Designing a minibinder against a GmrSD N-terminal domain protein

The target is a bacterial GmrSD restriction endonucleases N-terminal domain-containing protein.

Target sequence: MGLSQEIEKWRKEIQSDRLSMSIGELEGIYERNEINIHPKFQRVLRWTTSQKSKLIESILLRIPLPPIFVAQDSNGTWDVVDGAQRLGTIFEFLGILKDERGLVRPPLALEESTLLPSLAGCSFDTGETKFPLPERLDFRRSRLEAISELAA

Starting binder sequence: SKILEKVILERLKDYGMEIMNYALSPYGFKKFMKGKSAKDMLELIELFNRLEEAVEKGDIKEAMRLYKEMARLVGLEQYVEFAEKAEELLQ

A model of the two together, with the target as the first chain:
């Protein structure tokens, strides 16, 4: 029996774990295929571009967000159980979200939001209207809570 | 402020949608329905309808309460934290 198996055995008994992660960290693990969003889970009640833009507004203004929930598989990869649209929105805005074929989707262009009307037409780092470097750094440093959900 | 209240109301509705998505997903449905019945799913749907009404009326206290009740019903207690932090922002 190896260390990995000993750890896994006891973690099944010891319940969930809670992590604070930056958007930059989430970006990295997504690009390395260490977190799976599973697009099929997000198809029931889909967010509009307006709702996606309001999420970006919340992140910029430090308005609280609910935690995301992930399940860790046997390889240590995270499967997103809840928060697929939140993460998908973040990755779409960063220009790294992949479709089912593995092709990168066009970056999200924001719509006007209630508190930040100047977001209208903005992209993260592409096109004519993009976030300046300070805002891009601030966005990547913003934090989300992730909770690992354990099997019953 | 009144404009911040409007923002929070809309977020409660959007995250209420995510609670519904969880309960309807294969993983969440299995976890939600463990030890529960079709009546509990009907209750969740009714709570969401009432949440939408509360948001439309601008009733932040009722929207908060309904949102928390939804979260607790499906076992997403961590969603209650958002509502509590949002209440602090509005004080």
């Amino acid at each position: 029996m190896g260390l990995s198996q000993e750890i896994e055995k006891w973690r099944k008994e010891i319940q969930s774990d809670r992590l604070s992660m930056s958007i930059g960290e989430l970006e990295g693990i997504y690009e390395r295929n260490e977190i799976n969003i599973h697009p099929k889970f997000q198809r029931v009640l889909r967010w509009t571009t307006s709702q996606k833009s309001k999420l970006i507004e919340s992140i910029l203004l430090r308005i609280p967000l609910p935690p995301i929930f992930v399940a860790q598989d046997s390889n240590g990869t995270w499967d997103v159980v809840d928060g697929a649209q939140r993460l998908g929105t973040i990755f779409e805005f960063l220009g790294i979200l992949k479709d089912e074929r593995g092709l990168v989707r066009p970056p999200l262009a924001l719509e006007e939001s209630t508190l930040l009307p100047s977001l209208a037409g903005c992209s993260f780092d592409t096109g004519e209207t993009k976030f300046p470097l300070p805002e891009r750094l601030d966005f990547r440093r913003s934090r989300l809570e992730a909770i690992s959900e354990l099997a019953a | 402020s009144k404009i911040l209240e409007k923002v929070i109301l809309e977020r409660l509705k959007d995250y209420g949608m995510e609670i519904m998505n969880y309960a309807l997903s294969p993983y969440g449905f299995k976890k939600f329905m463990k030890g529960k019945s079709a009546k509990d799913m009907l209750e969740l749907i009714e709570l969401f309808n009432r949440l939408e009404e509360a948001v439309e009326k601008g009733d932040i206290k009722e929207a908060m309460r309904l949102y928390k009740e939804m979260a607790r019903l499906v076992g997403l207690e961590q969603y209650v934290e958002f509502a509590e932090k949002a209440e602090e922002l509005l004080q």

All structures and outcomes here are computed rather than measured, with each effect drawn from a comparison of predicted interfaces.

1. Problem: True or false: P26S/E81P would raise the starting binder's predicted affinity. Solution: False; predicted affinity falls. In binder helix 2, P26 rests against target F41, which serine only grazes. In helix 5, proline gives up E81's salt bridge to target R18 and may also strain the helix, since it cannot donate a backbone hydrogen bond. The starting sequence remains the working design.

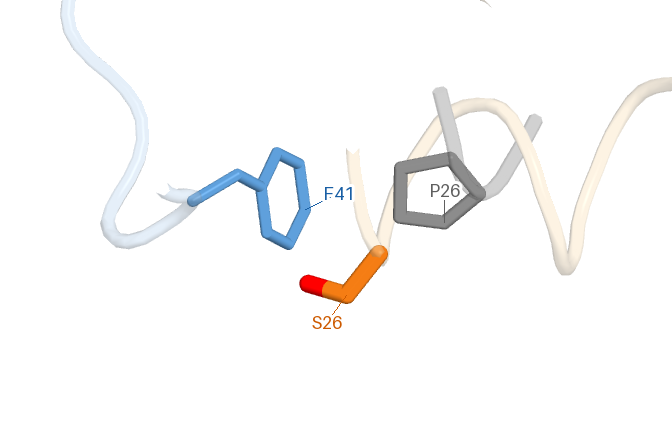
P26S near target F41, with the old side chain gray, the new one orange and target residues blue. Dashes in these pictures mark polar contacts in a single prediction; only those that persist from model to model count as bonds in the text.

2. Problem: How does L4I/R11K/Y79N affect the binder's recognition of the target? Solution: Predicted recognition suffers, and the candidate is dropped. In binder helix 1, I4 loses leucine's faint contact with target L115, while K11 lies against target K54 and L55 but lacks arginine's hydrogen bond to the target Q51 backbone. The smaller N79, in helix 5, still bonds to target D82 but no longer reaches P66 or R86. Any of these losses could contribute.

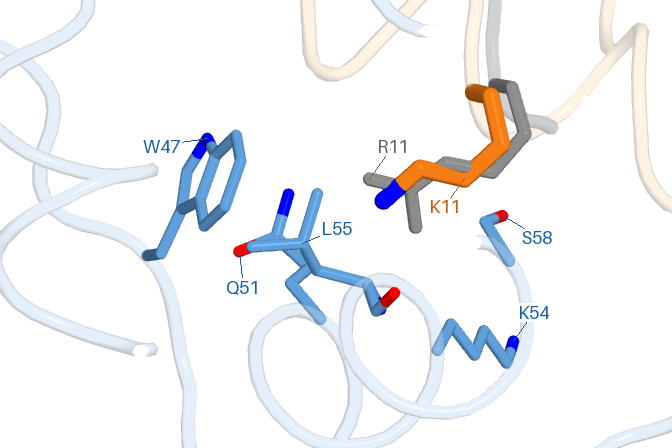
R11K with target W47, Q51, K54, L55 and S58.

3. Problem: What is the expected affinity change for Y15M/L24T/K85L? Solution: A large predicted decrease, so the working design stands. Binder M15, in helix 1, keeps tyrosine's contacts with target W47 and P66 and adds R86. Binder T24 still meets target V44, and L85 still meets target P64. These contacts do not explain the drop, though a flexible methionine may fit less snugly than a flat ring.

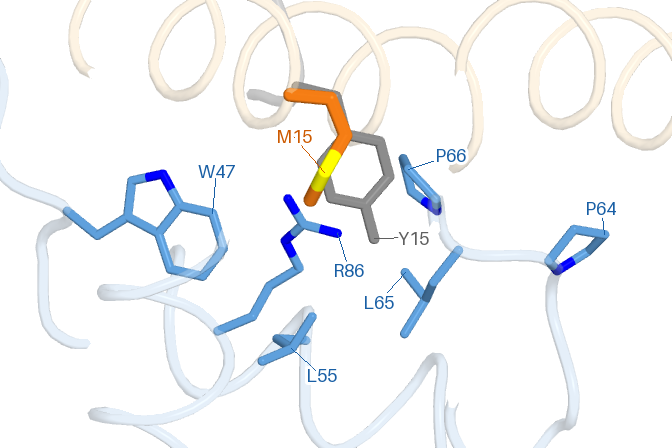
Y15M with target W47, L55, P64, L65, P66 and R86.

4. Problem: Suppose E10S/N21L were introduced. What would happen to binding? Solution: It is predicted to weaken, and neither replacement is kept. In binder helix 1, S10 forms a hydrogen bond to target K54, which glutamate only brushed. L21 stays against target L45, but its hydrocarbon side chain cannot reproduce asparagine's hydrogen bond to that residue's backbone. Binder L24 also loses target V44. The losses may outweigh the new bond.

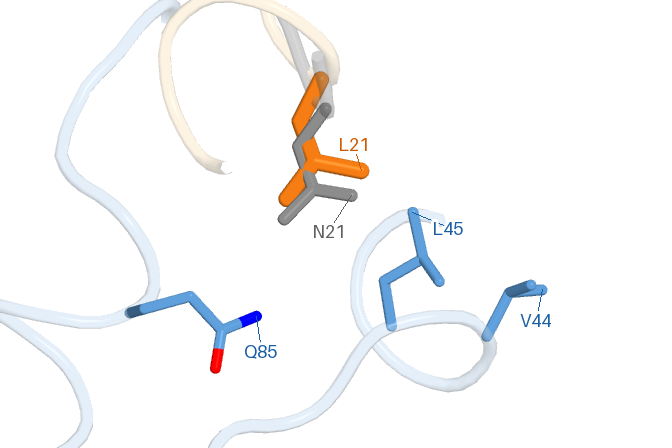
N21L with target V44, L45 and Q85.

5. Problem: Will K31R/L51F/F82W let the binder engage the target more strongly? Solution: Yes, predicted binding improves, and this candidate becomes the working design. In binder helix 2, R31 keeps lysine's salt bridge to target E149 and also lies against target F69. In helix 5, W82 covers the target's P64, L65 and P66 loop as phenylalanine did, while its ring NH allows a new hydrogen bond to the P64 backbone. Binder position 51, in helix 3, has no lasting target contact either way. The added contacts plausibly help, but no replacement can be credited alone.

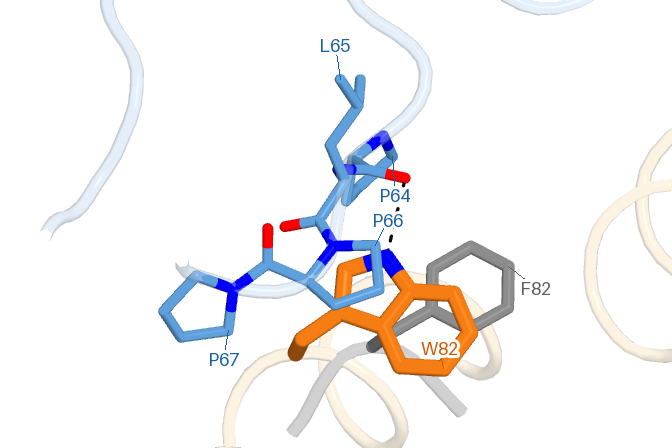
F82W with target P64, L65, P66 and P67.

6. Problem: True or false: P26D/E52K would boost the working design's predicted affinity. Solution: True; predicted affinity rises, and both replacements join the working design. Neither binder position, 26 in helix 2 or 52 in helix 3, holds a steady target contact before or after. Elsewhere, binder E10 gains contact with target K54 and a hydrogen bond to T114, while binder E18 loses a salt bridge to target R86. Any benefit seems indirect, perhaps through how the helices settle.

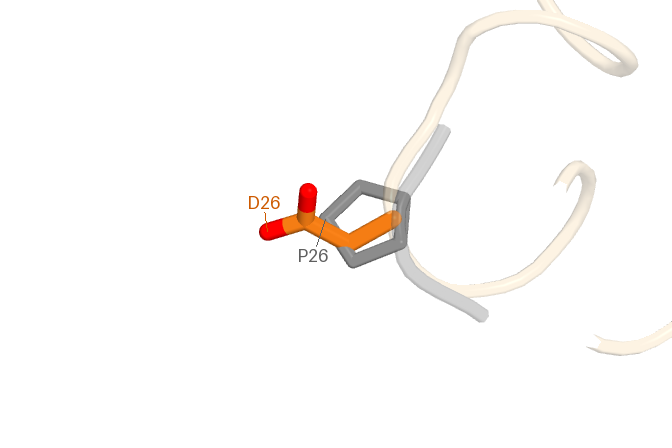
P26D, with no target residue close enough to be drawn.

7. Problem: What does V7L/R11D/N21W do to recognition of the target? Solution: Predicted recognition suffers badly, so the candidate is set aside. Along binder helix 1, L7 keeps target L115 but loses valine's contact with T114, and W21 meets only target L45, as asparagine did. D11 forms a salt bridge with target K54, but binder E10 loses its own bridge to K54 and its bond to T114. The new charge pair may simply displace an existing one.

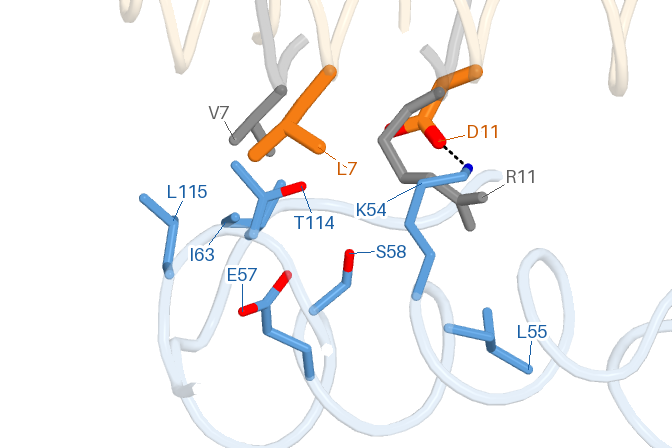
V7L/R11D with target K54, L55, E57, S58, I63, T114 and L115.

8. Problem: What affinity change is expected from E10A/R11S/L76V? Solution: A large predicted decrease; the working design is unchanged. Binder A10 still touches target K54 but cannot form glutamate's salt bridge there or its hydrogen bond to target T114. Binder S11 only skims target K54 and S58, where arginine lay against K54. In a binder loop, V76 loses leucine's light contact with target F69. Shortening these side chains probably leaves the interface underfilled.

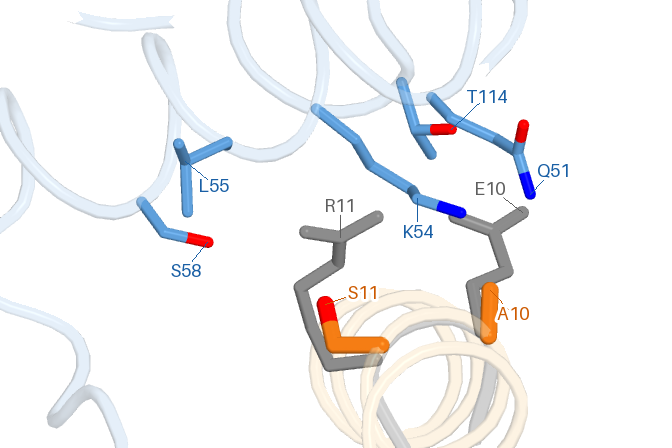
E10A/R11S with target Q51, K54, L55, S58 and T114.

9. Problem: Suppose the binder carried R31K/F32Y/W82Y. How would binding respond? Solution: It is predicted to weaken sharply, and nothing carries forward. Binder K31 keeps the salt bridge to target E149 but loses arginine's contact with F69. Binder Y82 covers the same target loop as tryptophan without bonding to the P64 backbone. Binder position 32 stays off the interface. Both features gained at 31 and 82 in candidate 5 disappear, which may contribute.

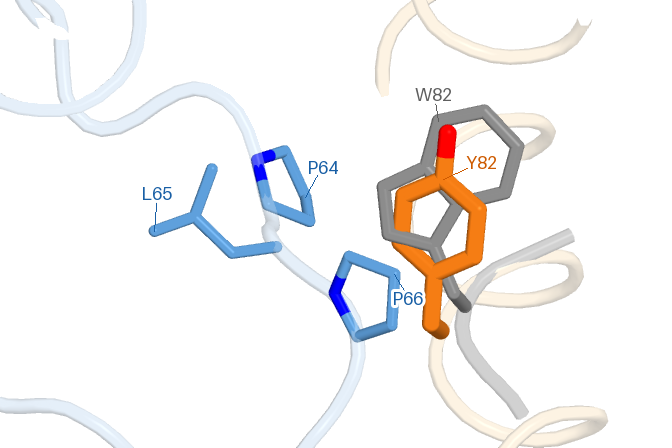
W82Y with target P64, L65 and P66.

10. Problem: Will V7Y/R31K/K85D make the binder hold the target more tightly? Solution: No, the modelled hold is weaker, so the working design stays. Binder Y7 keeps valine's contacts with target T114 and L115, adds E57 and I63, and hydrogen-bonds to S58 and the K54 backbone. However, binder K31 again loses target F69, and although binder D85 still touches target P64, binder L89 no longer does. Extra contacts at one position do not guarantee a better design.

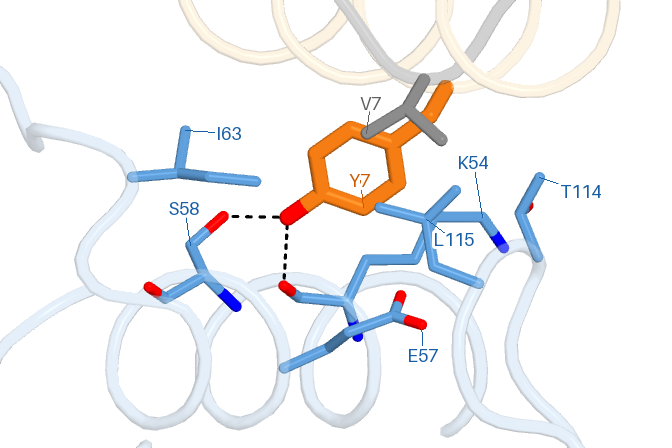
V7Y with target K54, E57, S58, I63, T114 and L115.

11. Problem: True or false: Y79L/W82F would increase predicted affinity. Solution: False; predicted affinity stays about level, and the working design is retained. Binder L79 gives up tyrosine's hydrogen bonds to target D82 and R86 but nestles against target P66, P67 and F69. Binder F82 keeps the loop contacts without the bond to the target P64 backbone. New nonpolar contact may offset the lost bonds, which are evidently dispensable in this combination.

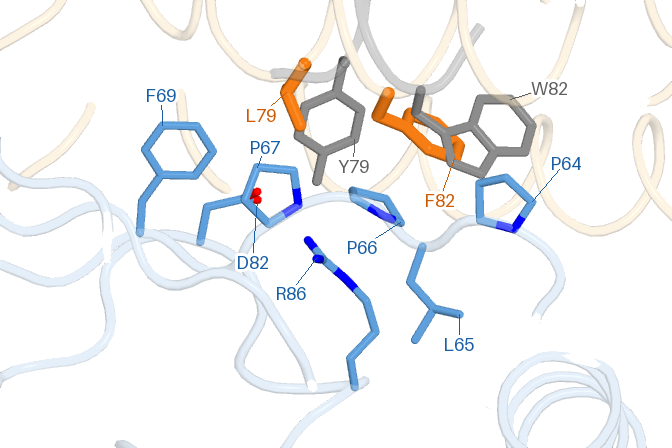
Y79L/W82F with target P64, L65, P66, P67, F69, D82 and R86.

12. Problem: How would Y22N/Q78E alter recognition of the target? Solution: Predicted recognition is much poorer, and the candidate is dropped. In binder helix 1, Y22 lies against the nonpolar target strand residues F69 and V81, whereas asparagine leaves both and hydrogen-bonds to target D82. In helix 5, E78 keeps target I147 but trades glutamine's contact with P67 for R18. Polar contacts seem a poor exchange for covering this hydrophobic surface.

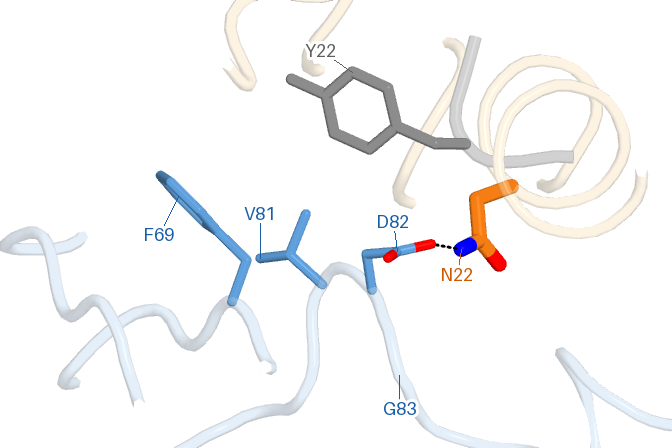
Y22N with target F69, V81, D82 and G83.

13. Problem: What is the expected affinity change for Y15L/W82F? Solution: A large predicted decrease, leaving the working design in place. Binder L15 keeps tyrosine's contact with target P66 and adds R86, while binder F82 again lacks the bond to the target P64 backbone. W82F was tolerated alongside Y79L, so suspicion falls on losing the ring at 15, as in candidate 3. The contacts do not show why, and Y79L may have masked a cost of W82F.

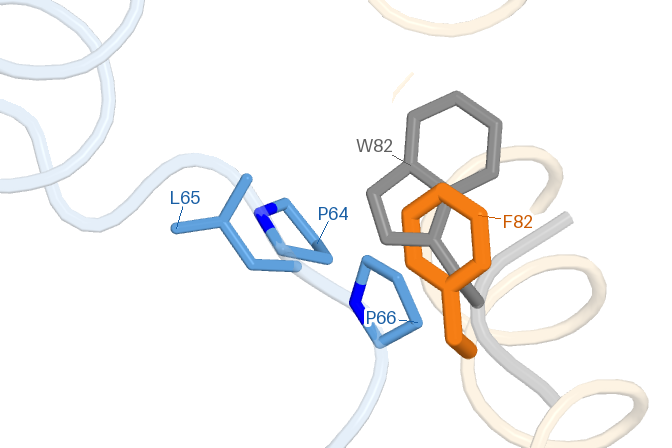
W82F with target P64, L65 and P66.

14. Problem: Suppose Y15L/Y79R were introduced. What would happen to binding? Solution: It is predicted to weaken, so neither replacement is adopted. Binder L15 again touches target P66 and R86. Binder R79 forms a salt bridge with target D82, but loses tyrosine's contact with P66 and brings positive charge close to target R86. Repulsion may offset the attraction, although Y15L could account for the decline.

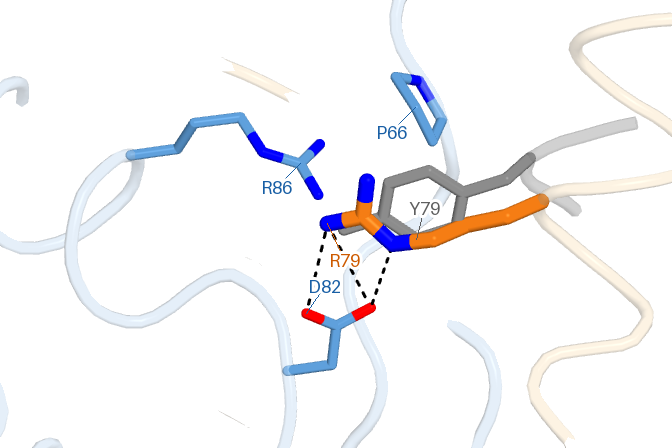
Y79R with target P66, D82 and R86.

15. Problem: Will R31L/E81G/L89I let the binder engage the target more strongly? Solution: No, predicted binding is far weaker, and the working design holds. Binder L31 touches target V81 in place of F69 and cannot pair with E149. Binder G81 loses the salt bridge to target R18 and may loosen helix 5. Binder I89 meets target P64 as leucine did. Removing both salt bridges is a plausible cause.

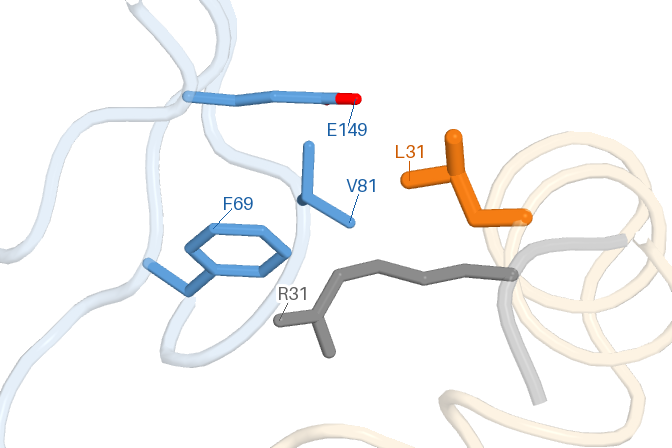
R31L with target F69, V81 and E149.

16. Problem: True or false: R11Q/K85H would improve predicted affinity. Solution: False; predicted affinity falls steeply, and the candidate is discarded. Binder Q11 exchanges arginine's contact with target K54 for a hydrogen bond to S58, and neighbouring E10 loses its bond to target T114. Binder H85 touches target P64 as lysine did. Arginine may help seat this end of helix 1, though its role is not isolated.

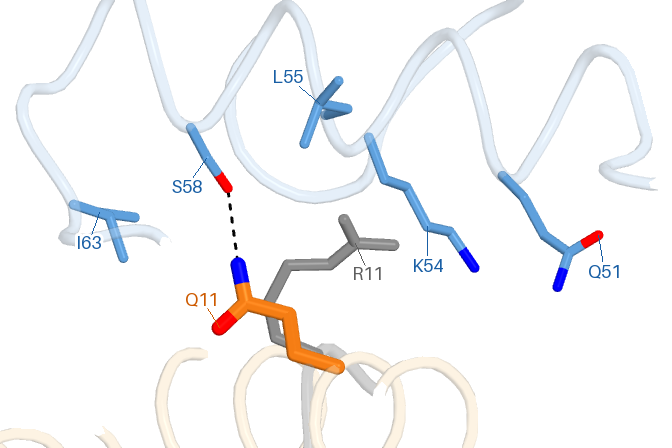
R11Q with target Q51, K54, L55, S58 and I63.

17. Problem: What is the effect of E18D/Y27F on recognition of the target? Solution: Predicted recognition declines markedly, so neither replacement is kept. In binder helix 1, the shorter D18 forms a salt bridge with target R86 but loses glutamate's contacts with W47 and Q85. In helix 2, F27 keeps target V81 but loses F69, A71 and the hydrogen bond to E149. Tyrosine's hydroxyl may anchor the ring over that surface.

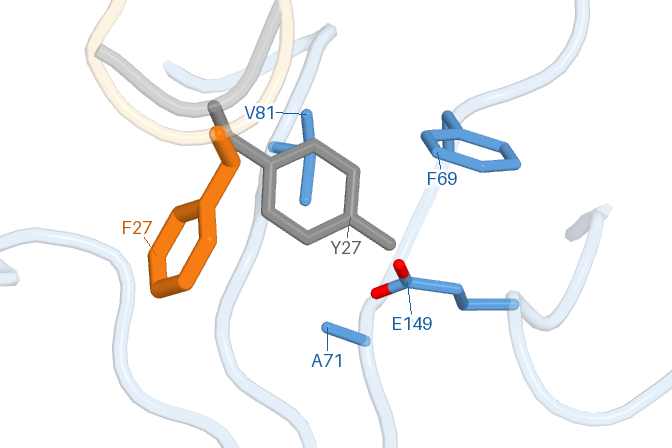
Y27F with target F69, A71, V81 and E149.

The best design is candidate 6, which carries P26D/K31R/L51F/E52K/F82W. It has a confidently modelled interface and is predicted to bind far better than the start.

Final sequence: SKILEKVILERLKDYGMEIMNYALSDYGFKRFMKGKSAKDMLELIELFNRFKEAVEKGDIKEAMRLYKEMARLVGLEQYVEWAEKAEELLQ

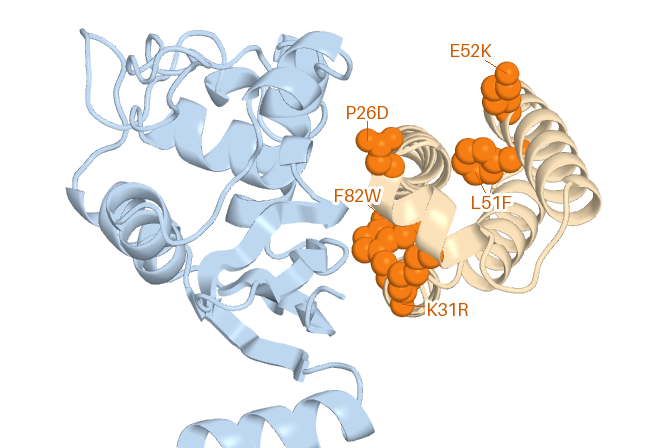
The final complex, with the target pale blue, the binder pale orange and side chains that differ from the start as orange spheres.

What does this target want from a binder? Every candidate combines replacements, so preferences at single positions are inferences. The predictions favor aromatic cover on its nonpolar surfaces: binder Y15 against target P66, Y22 and Y27 over target F69 and V81, and W82 along the target loop from P64 to P66. Phenylalanine at 82 is tolerated when paired with leucine at 79; otherwise, binder Y79 is favored, bonding to target D82 and R86.

Around these rings, the predictions favor long charged side chains: binder E10 and R11 at target K54, E18 against target W47 and Q85, R31 at target E149 and F69, and E81 at target R18. Binder V7 beside target T114 and L115, and K85 and L89 beside target P64, complete the edges.

They disfavor removing the rings at binder positions 15 and 22, dropping the hydroxyl at 27, shortening the charged side chains, and placing proline or glycine at 81. A new salt bridge or hydrogen bond is generally not enough when existing contacts are lost along with it.